Scientist: The target is the bacterial protein aq_1857: MQEQAQQFIFKVTDKAVEEIKKVAQENNIENPILRIRVVPGGCSGFQYAMGFDDTVEEGDHVFEYDGVKVVIDPFSMPYVNGAELDYVVDFMGGGFTIRNPNATGSCGCGSSFSCG

The starting binder is a nanobody, numbered sequentially along its chain: QVQLVESGGGLVQVGGSLRLSCVVSGSTFSSAVLGWYRQAPGKRREMVADINSDGNTLYAGSVKGRFTISRDNAKKTSYLQMNNVKPEDTGVYYCRLFGLYGYWGQGTQVTVSS

Predicted complex (target, then binder):
Amino acid sequence: MQEQAQQFIFKVTDKAVEEIKKVAQENNIENPILRIRVVPGGCSGFQYAMGFDDTVEEGDHVFEYDGVKVVIDPFSMPYVNGAELDYVVDFMGGGFTIRNPNATGSCGCGSSFSCG
Amino acid sequence: QVQLVESGGGLVQVGGSLRLSCVVSGSTFSSAVLGWYRQAPGKRREMVADINSDGNTLYAGSVKGRFTISRDNAKKTSYLQMNNVKPEDTGVYYCRLFGLYGYWGQGTQVTVSS
């Protein structure tokens, strides 16, 4: 493998951005920083979790979409590289989901910001 | 107001053991993901271990098999048992609570001496 430096990719849909802003507004957060982490659980031994944060840590990967900063720590980033955060609404309600092409299935989050 | 207070840090000899504790107040502890992170001088803060509400765990490769994270929901306490410590384990160890918001403790110093 001849990789020197690698650009990490994390996508956030317009629907997800809109919903993040809505939740931030409902919680009086003016400049939202959304942190996404790989945490224990799920069918493959890990799952995604997200929550608001006040700071960007040294070494974080930062993706900015329309005034929303999405930050992913160095441990989590390889697990979510190339993934997409979306917000999906169906007859059962709305929820955030992360689609990851490197996983055999989606372990998504519900309508809240904590996934467990 | 959420507070995380670490204790149990100190000097430990190579190959020895140390147990860190983190007491959490002012939060919904039982549903949160709890973690331990560490920062050596001149390095970024790195993940050491996480434990979810069901007791499932993840570890950094450098500590797997040597460190054990656990939680006591009744005491709102997270523990990090550090066994067979190495010089590279030296650093400030931080407790973390991750939910709707993320919270950090003040840190406790662990120094591994030969």
């Amino acid at each position: 493998m001849q990789e020197q430096a690698q650009q990490f990719i994390f996508k956030v849909t317009d629907k997800a951005v809109e919903e993040i802003k809505k939740v931030a507004q409902e919680n009086n957060i003016e400049n939202p920083i959304l942190r996404i982490r790989v945490v224990p659980g799920g069918c493959s031994g890990f799952q995604y979790a997200m929550g608001f944060d006040d700071t960007v840590e040294e070494g974080d990967h930062v993706f900015e979409y329309d005034g929303v900063k999405v930050v992913i720590d160095p441990f989590s980033m390889p697990y979510v590289n190339g993934a997409e955060l979306d917000y999906v609404v169906d007859f059962m309600g709305g929820g955030f989901t992360i689609r990851n092409p490197n996983a055999t299935g989606s372990c998504g989050c519900g309508s809240s910001f904590s996934c467990g | 107001q959420v507070q995380l207070v670490e204790s149990g840090g100190g000097l430990v000899q190579v190959g020895g053991s140390l147990r860190l504790s983190c007491v959490v107040s002012g939060s919904t502890f039982s549903s949160a993901v709890l973690g331990w992170y560490r920062q050596a001088p001149g390095k970024r803060r790195e993940m050491v271990a996480d434990i979810n509400s069901d007791g499932n765990t993840l570890y950094a490769g450098s500590v797997k098999g040597r460190f054990t994270i656990s939680r006591d929901n009744a005491k709102k306490t997270s523990y990090l048992q550090m066994n067979n410590v190495k010089p590279e384990d030296t650093g400030v160890y931080y407790c973390r609570l991750f939910g709707l918001y993320g919270y950090w403790g003040q840190g406790t110093q662990v120094t591994v001496s030969s």

Colleague: Every structure and outcome here is predicted by a model, not measured.

Scientist: What does L to M at binder position 58 do?

Colleague: L58, in CDR2, rests against the target's V39 and P40. The variant ranks better and becomes the baseline. M58 keeps both contacts and adds the target's V38 and F75, probably because its longer, flexible chain reaches more nonpolar surface.

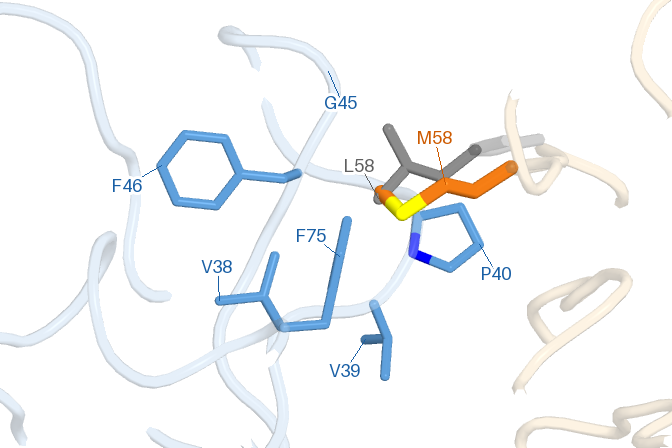
L to M at 58 near target V38, V39, P40 and F75, with the old side chain gray, the new orange and target residues blue. Throughout, dashed lines are the polar contacts of just the one model drawn; some don't hold up in repeat predictions, and the text doesn't count them.

Scientist: And L to Y at position 100?

Colleague: L100, in CDR3, makes a backbone hydrogen bond with the target's F52 and touches its F52 and F113 side by side. Computed binding goes down sharply. The model cannot place the binder reliably, so perhaps the ring is too bulky here.

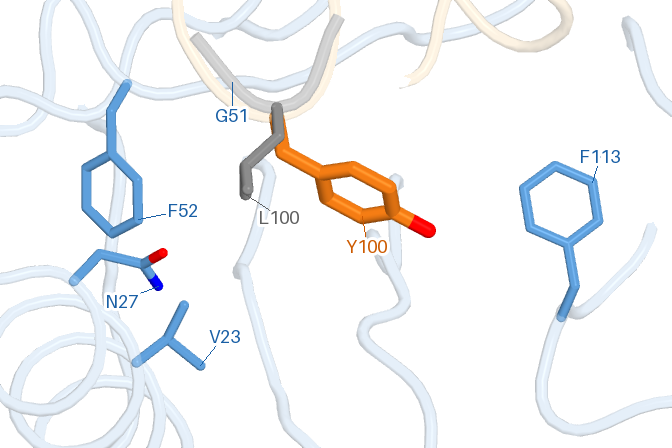
L to Y at 100, with target F52 and F113.

Scientist: What about F to L at position 98?

Colleague: This CDR3 ring lies across the target's strand residues R35, R37, A49, M50 and G51. The variant scores far below the baseline. No dependable complex emerges, and leucine probably cannot cover that broad patch.

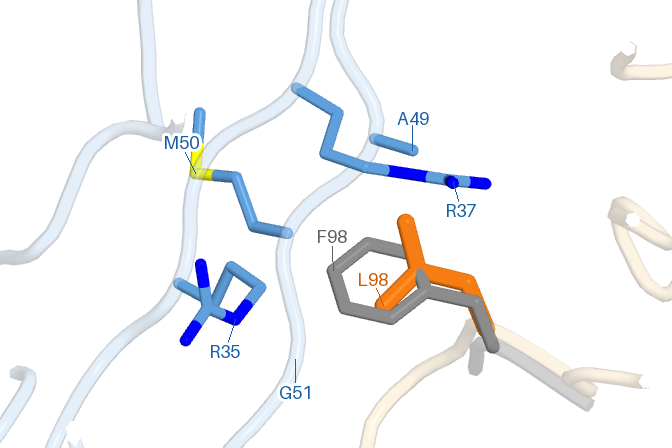
F to L at 98, with target R35, R37 and A49 to G51.

Scientist: Suppose we change L to V at position 100.

Colleague: That replaces the leucine against the target's F52 and F113, and it ranks worse. V100 keeps the backbone bond but loses both packing contacts, while the binder's N56 leaves the target's P40. Valine seems too short.

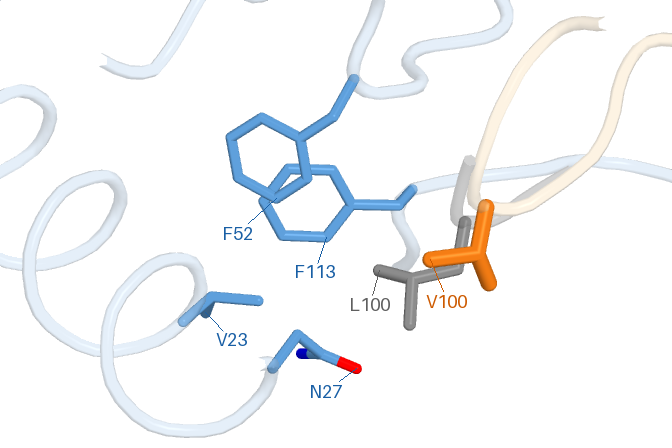
L to V at 100, with target F52 and F113.

Scientist: How does D to P at position 50 fare?

Colleague: D50, in CDR2, forms a salt bridge with the target's R37 and touches its P40. The variant is far less likely to bind, by the model. Its placement is uncertain. Proline removes the charge and may also distort the backbone.

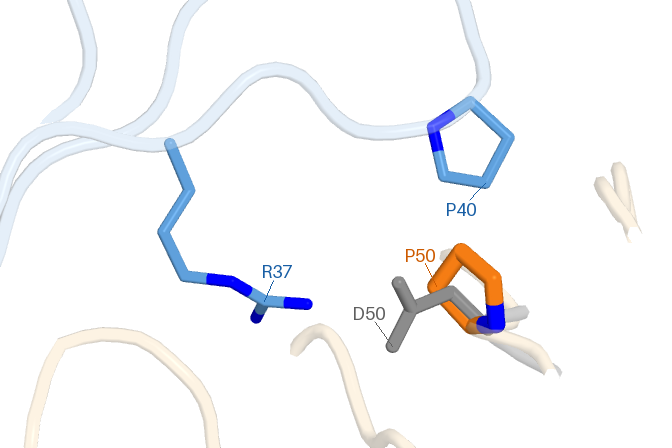
D to P at 50, overlaid on the earlier pose, with target R37 and P40.

Scientist: And D to L at position 50?

Colleague: The same salt-bridging aspartate goes, and the result is far inferior by the score, again without a reliable pose. Leucine is easier on a backbone than proline, which points to the missing charge as a shared cause.

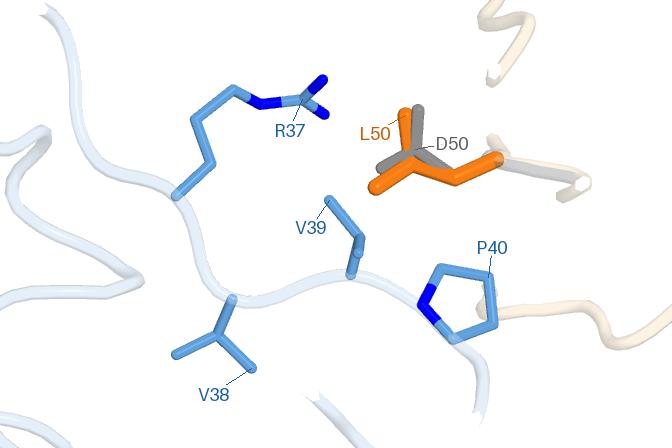
D to L at 50, overlaid on the earlier pose, with target R37 to P40.

Scientist: What happens with S to T at position 31?

Colleague: S31, in CDR1, has a backbone hydrogen bond to the target's S111. Computed binding stays about level, so the baseline stands. T31 has no lasting target contact, suggesting that the bond contributes little.

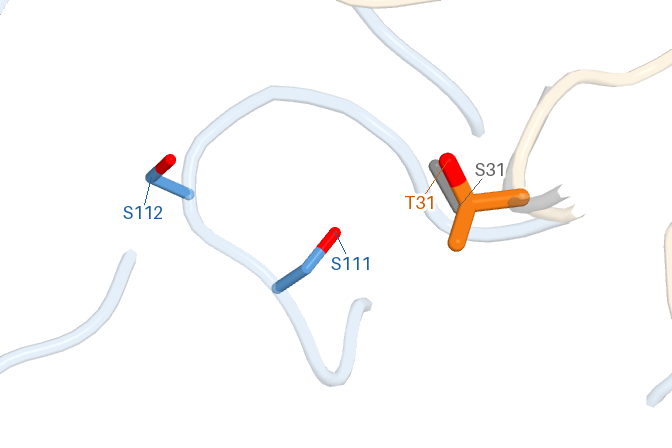
S to T at 31, with target S111 and S112.

Scientist: How about N to M at position 56?

Colleague: N56, in CDR2, sits against the target's P40 and G41. The variant ranks about the same and is not kept. M56 touches only G41, so this position appears fairly tolerant.

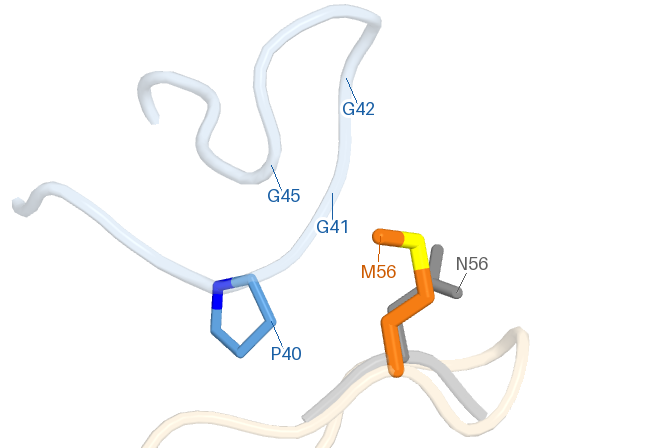
N to M at 56, with target P40 and G41.

Scientist: And S to N at position 31?

Colleague: This replaces the serine bonded to the target's S111, and the variant scores on a par with the baseline, which stays. N31 holds no regular contact, and the binder's L100 lets go of the target's F113. Neither contact looks essential.

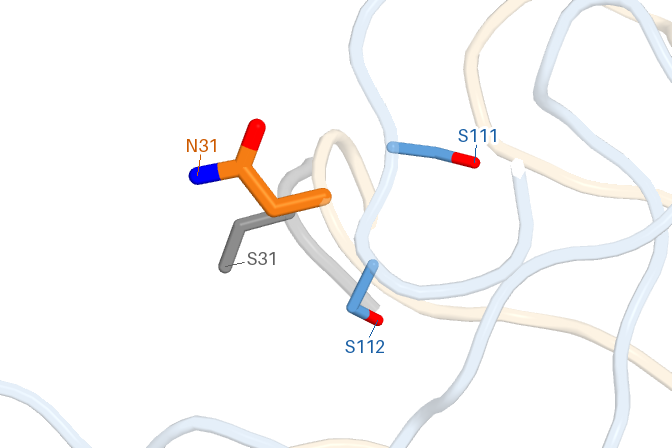
S to N at 31, with target S111 and S112.

Scientist: What comes of D to E at position 50?

Colleague: The aspartate pairs with the target's R37 beside P40. With glutamate, computed binding goes down. E50 keeps both contacts, though the binder's L100 loses the target's F113. Retaining the charge probably limits the damage, while the extra length may shift the fit.

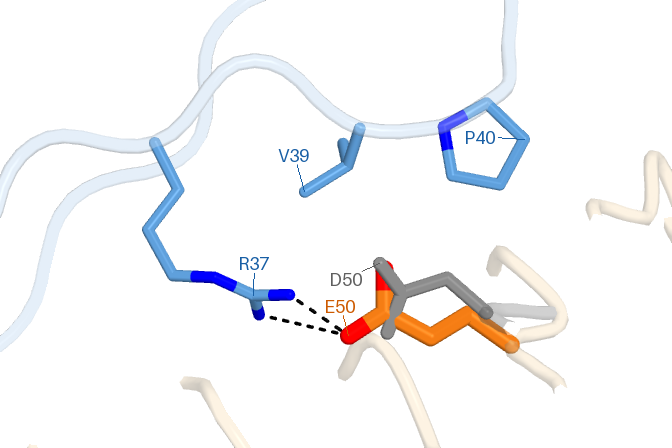
D to E at 50, with target R37, V39 and P40.

Scientist: What about N to Y at position 52?

Colleague: The binder's N52, in CDR2, nestles against the target's P40 and hydrogen-bonds to its backbone. The variant ranks much worse. The model finds no convincing arrangement, plausibly because a large ring cannot reproduce that close polar contact.

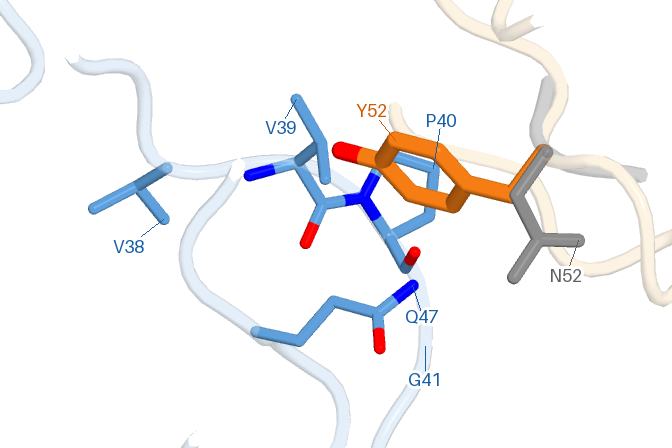
N to Y at 52, overlaid on the earlier pose, with target V38 to G41.

Scientist: And R to Y at position 96?

Colleague: R96, in CDR3, forms a salt bridge with the target's D53 and leans on its R37, despite the like charges of R35 and R37 nearby. The variant scores far below the baseline, with no trustworthy pose. Arginine's reach and pairing may outweigh the repulsion.

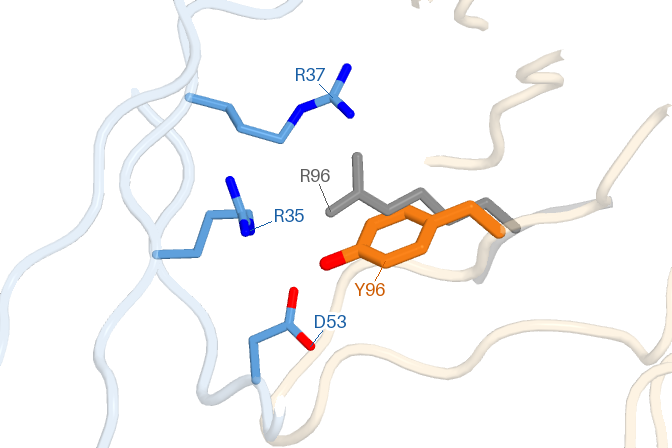
R to Y at 96, with target R35, R37 and D53.

Scientist: What does T to G at position 28 do?

Colleague: T28, in CDR1, has no consistent contact with the target. The variant is superior by the score and becomes the baseline. G28 makes none either, so the contacts do not explain the gain.

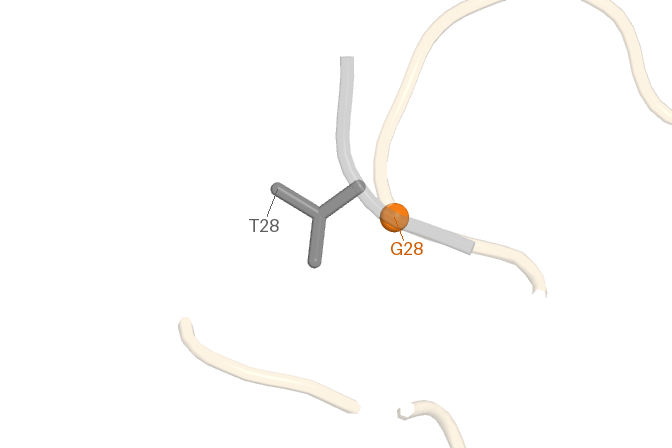
T to G at 28, with no target residue close enough to draw.

Scientist: And I to P at position 51?

Colleague: The binder's I51, in CDR2, only grazes the target's P40. Computed binding goes down steeply, and the complex becomes uncertain. Proline may disrupt the backbone that positions the binder's D50 and N52.

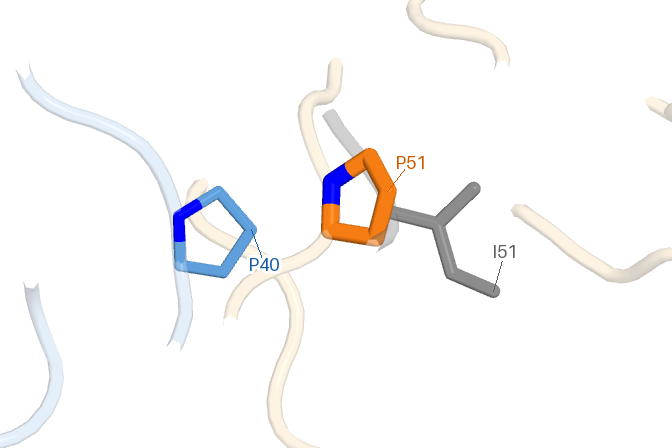
I to P at 51, overlaid on the earlier pose, with target P40.

Scientist: How does F to I at position 98 compare?

Colleague: It replaces the ring covering the target's R35, R37 and A49 to G51, and is far inferior by the score. As with leucine, no reliable pose appears. Being hydrophobic seems insufficient without the flat shape.

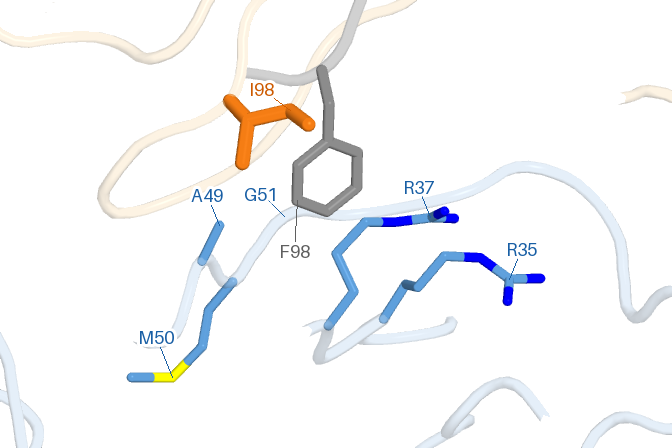
F to I at 98, with target R35, R37 and A49 to G51.

Scientist: What about G to N at position 102?

Colleague: G102, in CDR3, makes a backbone hydrogen bond with the target's F52. The variant is much more likely to bind, by the model, and becomes the baseline. N102 keeps that bond and both touches and hydrogen-bonds to the target's D53, which loses its salt bridge with the binder's R96. The amide apparently suits that acidic loop residue well.

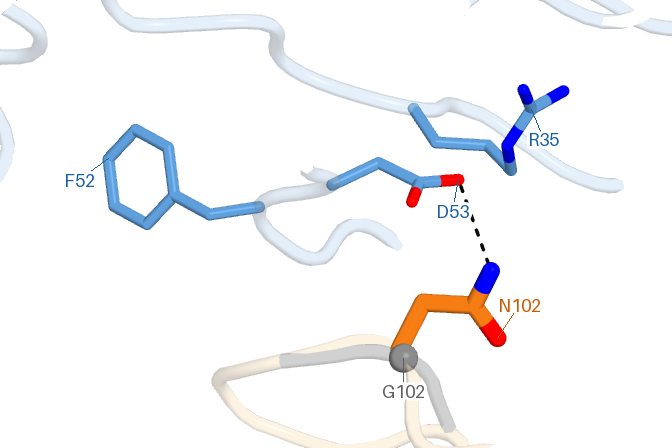
G to N at 102, with target R35, F52 and D53.

Scientist: And F to Y at position 98?

Colleague: This adds a hydroxyl to the ring spanning the target's R35, R37 and A49 to G51. It ranks far worse. Y98 hydrogen-bonds to R37 and packs against it, but leaves the rest of the patch. The binder's R96 regains the target's D53, while N56 loses the target's P40 and G41. The hydroxyl may pull the ring out of place.

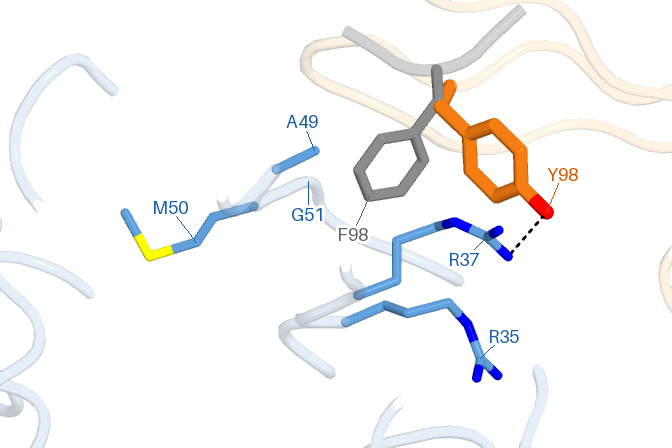
F to Y at 98, with target R35, R37 and A49 to G51.

Scientist: How about F to M at position 98?

Colleague: A flexible chain replaces the ring on that same patch, and the variant scores far below the baseline. M98 reaches the target's R37, A49 and M50 but misses R35 and G51. The binder's N102 trades its hydrogen bond to the target's D53 for bonds to the G51 and F52 backbone. Every substitution tried suggests that this site needs phenylalanine's particular shape.

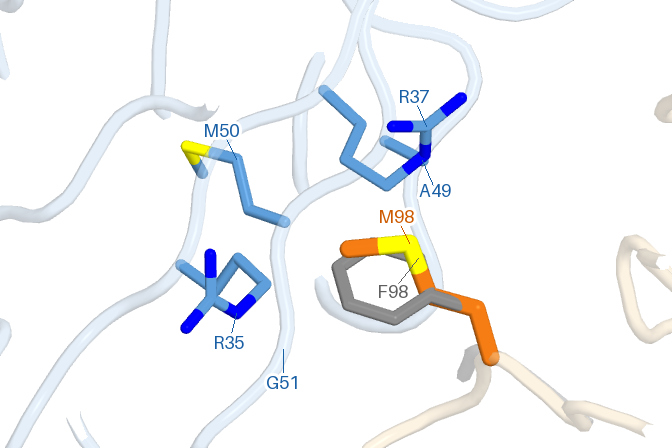
F to M at 98, with target R35, R37 and A49 to G51.

Scientist: And G to Y at position 99?

Colleague: G99, in CDR3, just brushes the target's M50 and G51. The variant is less likely to bind, by the model. Y99 finds no stable contact, and the binder's L100 stops packing against the target's F52. Glycine may permit the loop shape that seats its neighbor.

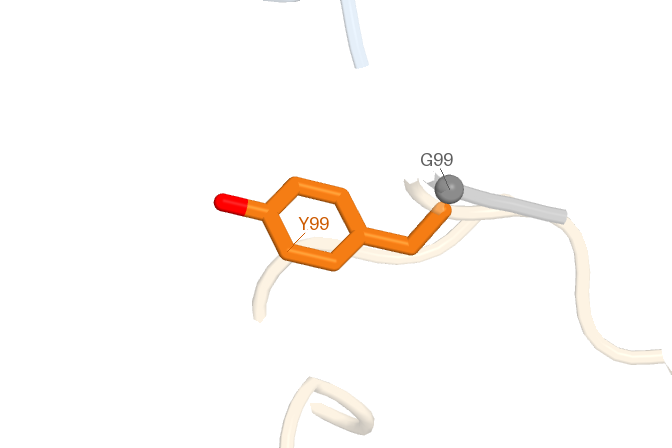
G to Y at 99, with no target residue close enough to draw.

Scientist: Which design is best overall?

Colleague: It carries three mutations, T to G at position 28, L to M at position 58 and G to N at position 102. It ranks far better than the start, with a confidently predicted interface: QVQLVESGGGLVQVGGSLRLSCVVSGSGFSSAVLGWYRQAPGKRREMVADINSDGNTMYAGSVKGRFTISRDNAKKTSYLQMNNVKPEDTGVYYCRLFGLYNYWGQGTQVTVSS

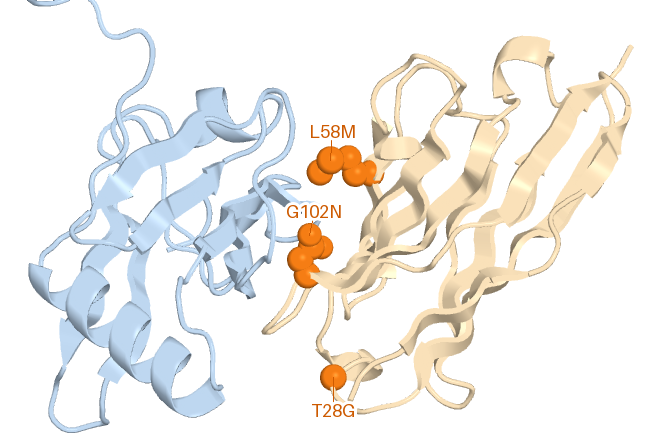
The final complex, with the target pale blue, the binder pale orange and the changed side chains as orange spheres.

Scientist: So what does this target want from a binder?

Colleague: In CDR3, the predictions favor phenylalanine at 98 across the target's strands, arginine at 96, glycine at 99, leucine at 100 against the target's F52, and asparagine at 102 bonding to its D53. In CDR2, they favor a short acid at 50 for the target's R37, a small amide at 52 for its P40 backbone, and methionine at 58 on the nonpolar surface around its V39 and F75.

The binder's V33, Y37, R44, R45 and Y101 also contact the target but are untested. Glycine is favored at 28 for unclear reasons, while 31 and 56 tolerate the changes tried. The predictions argue against replacing F98, removing the charge at 50, putting proline at 50 or 51, and introducing tyrosine at 52, 96, 99 or 100.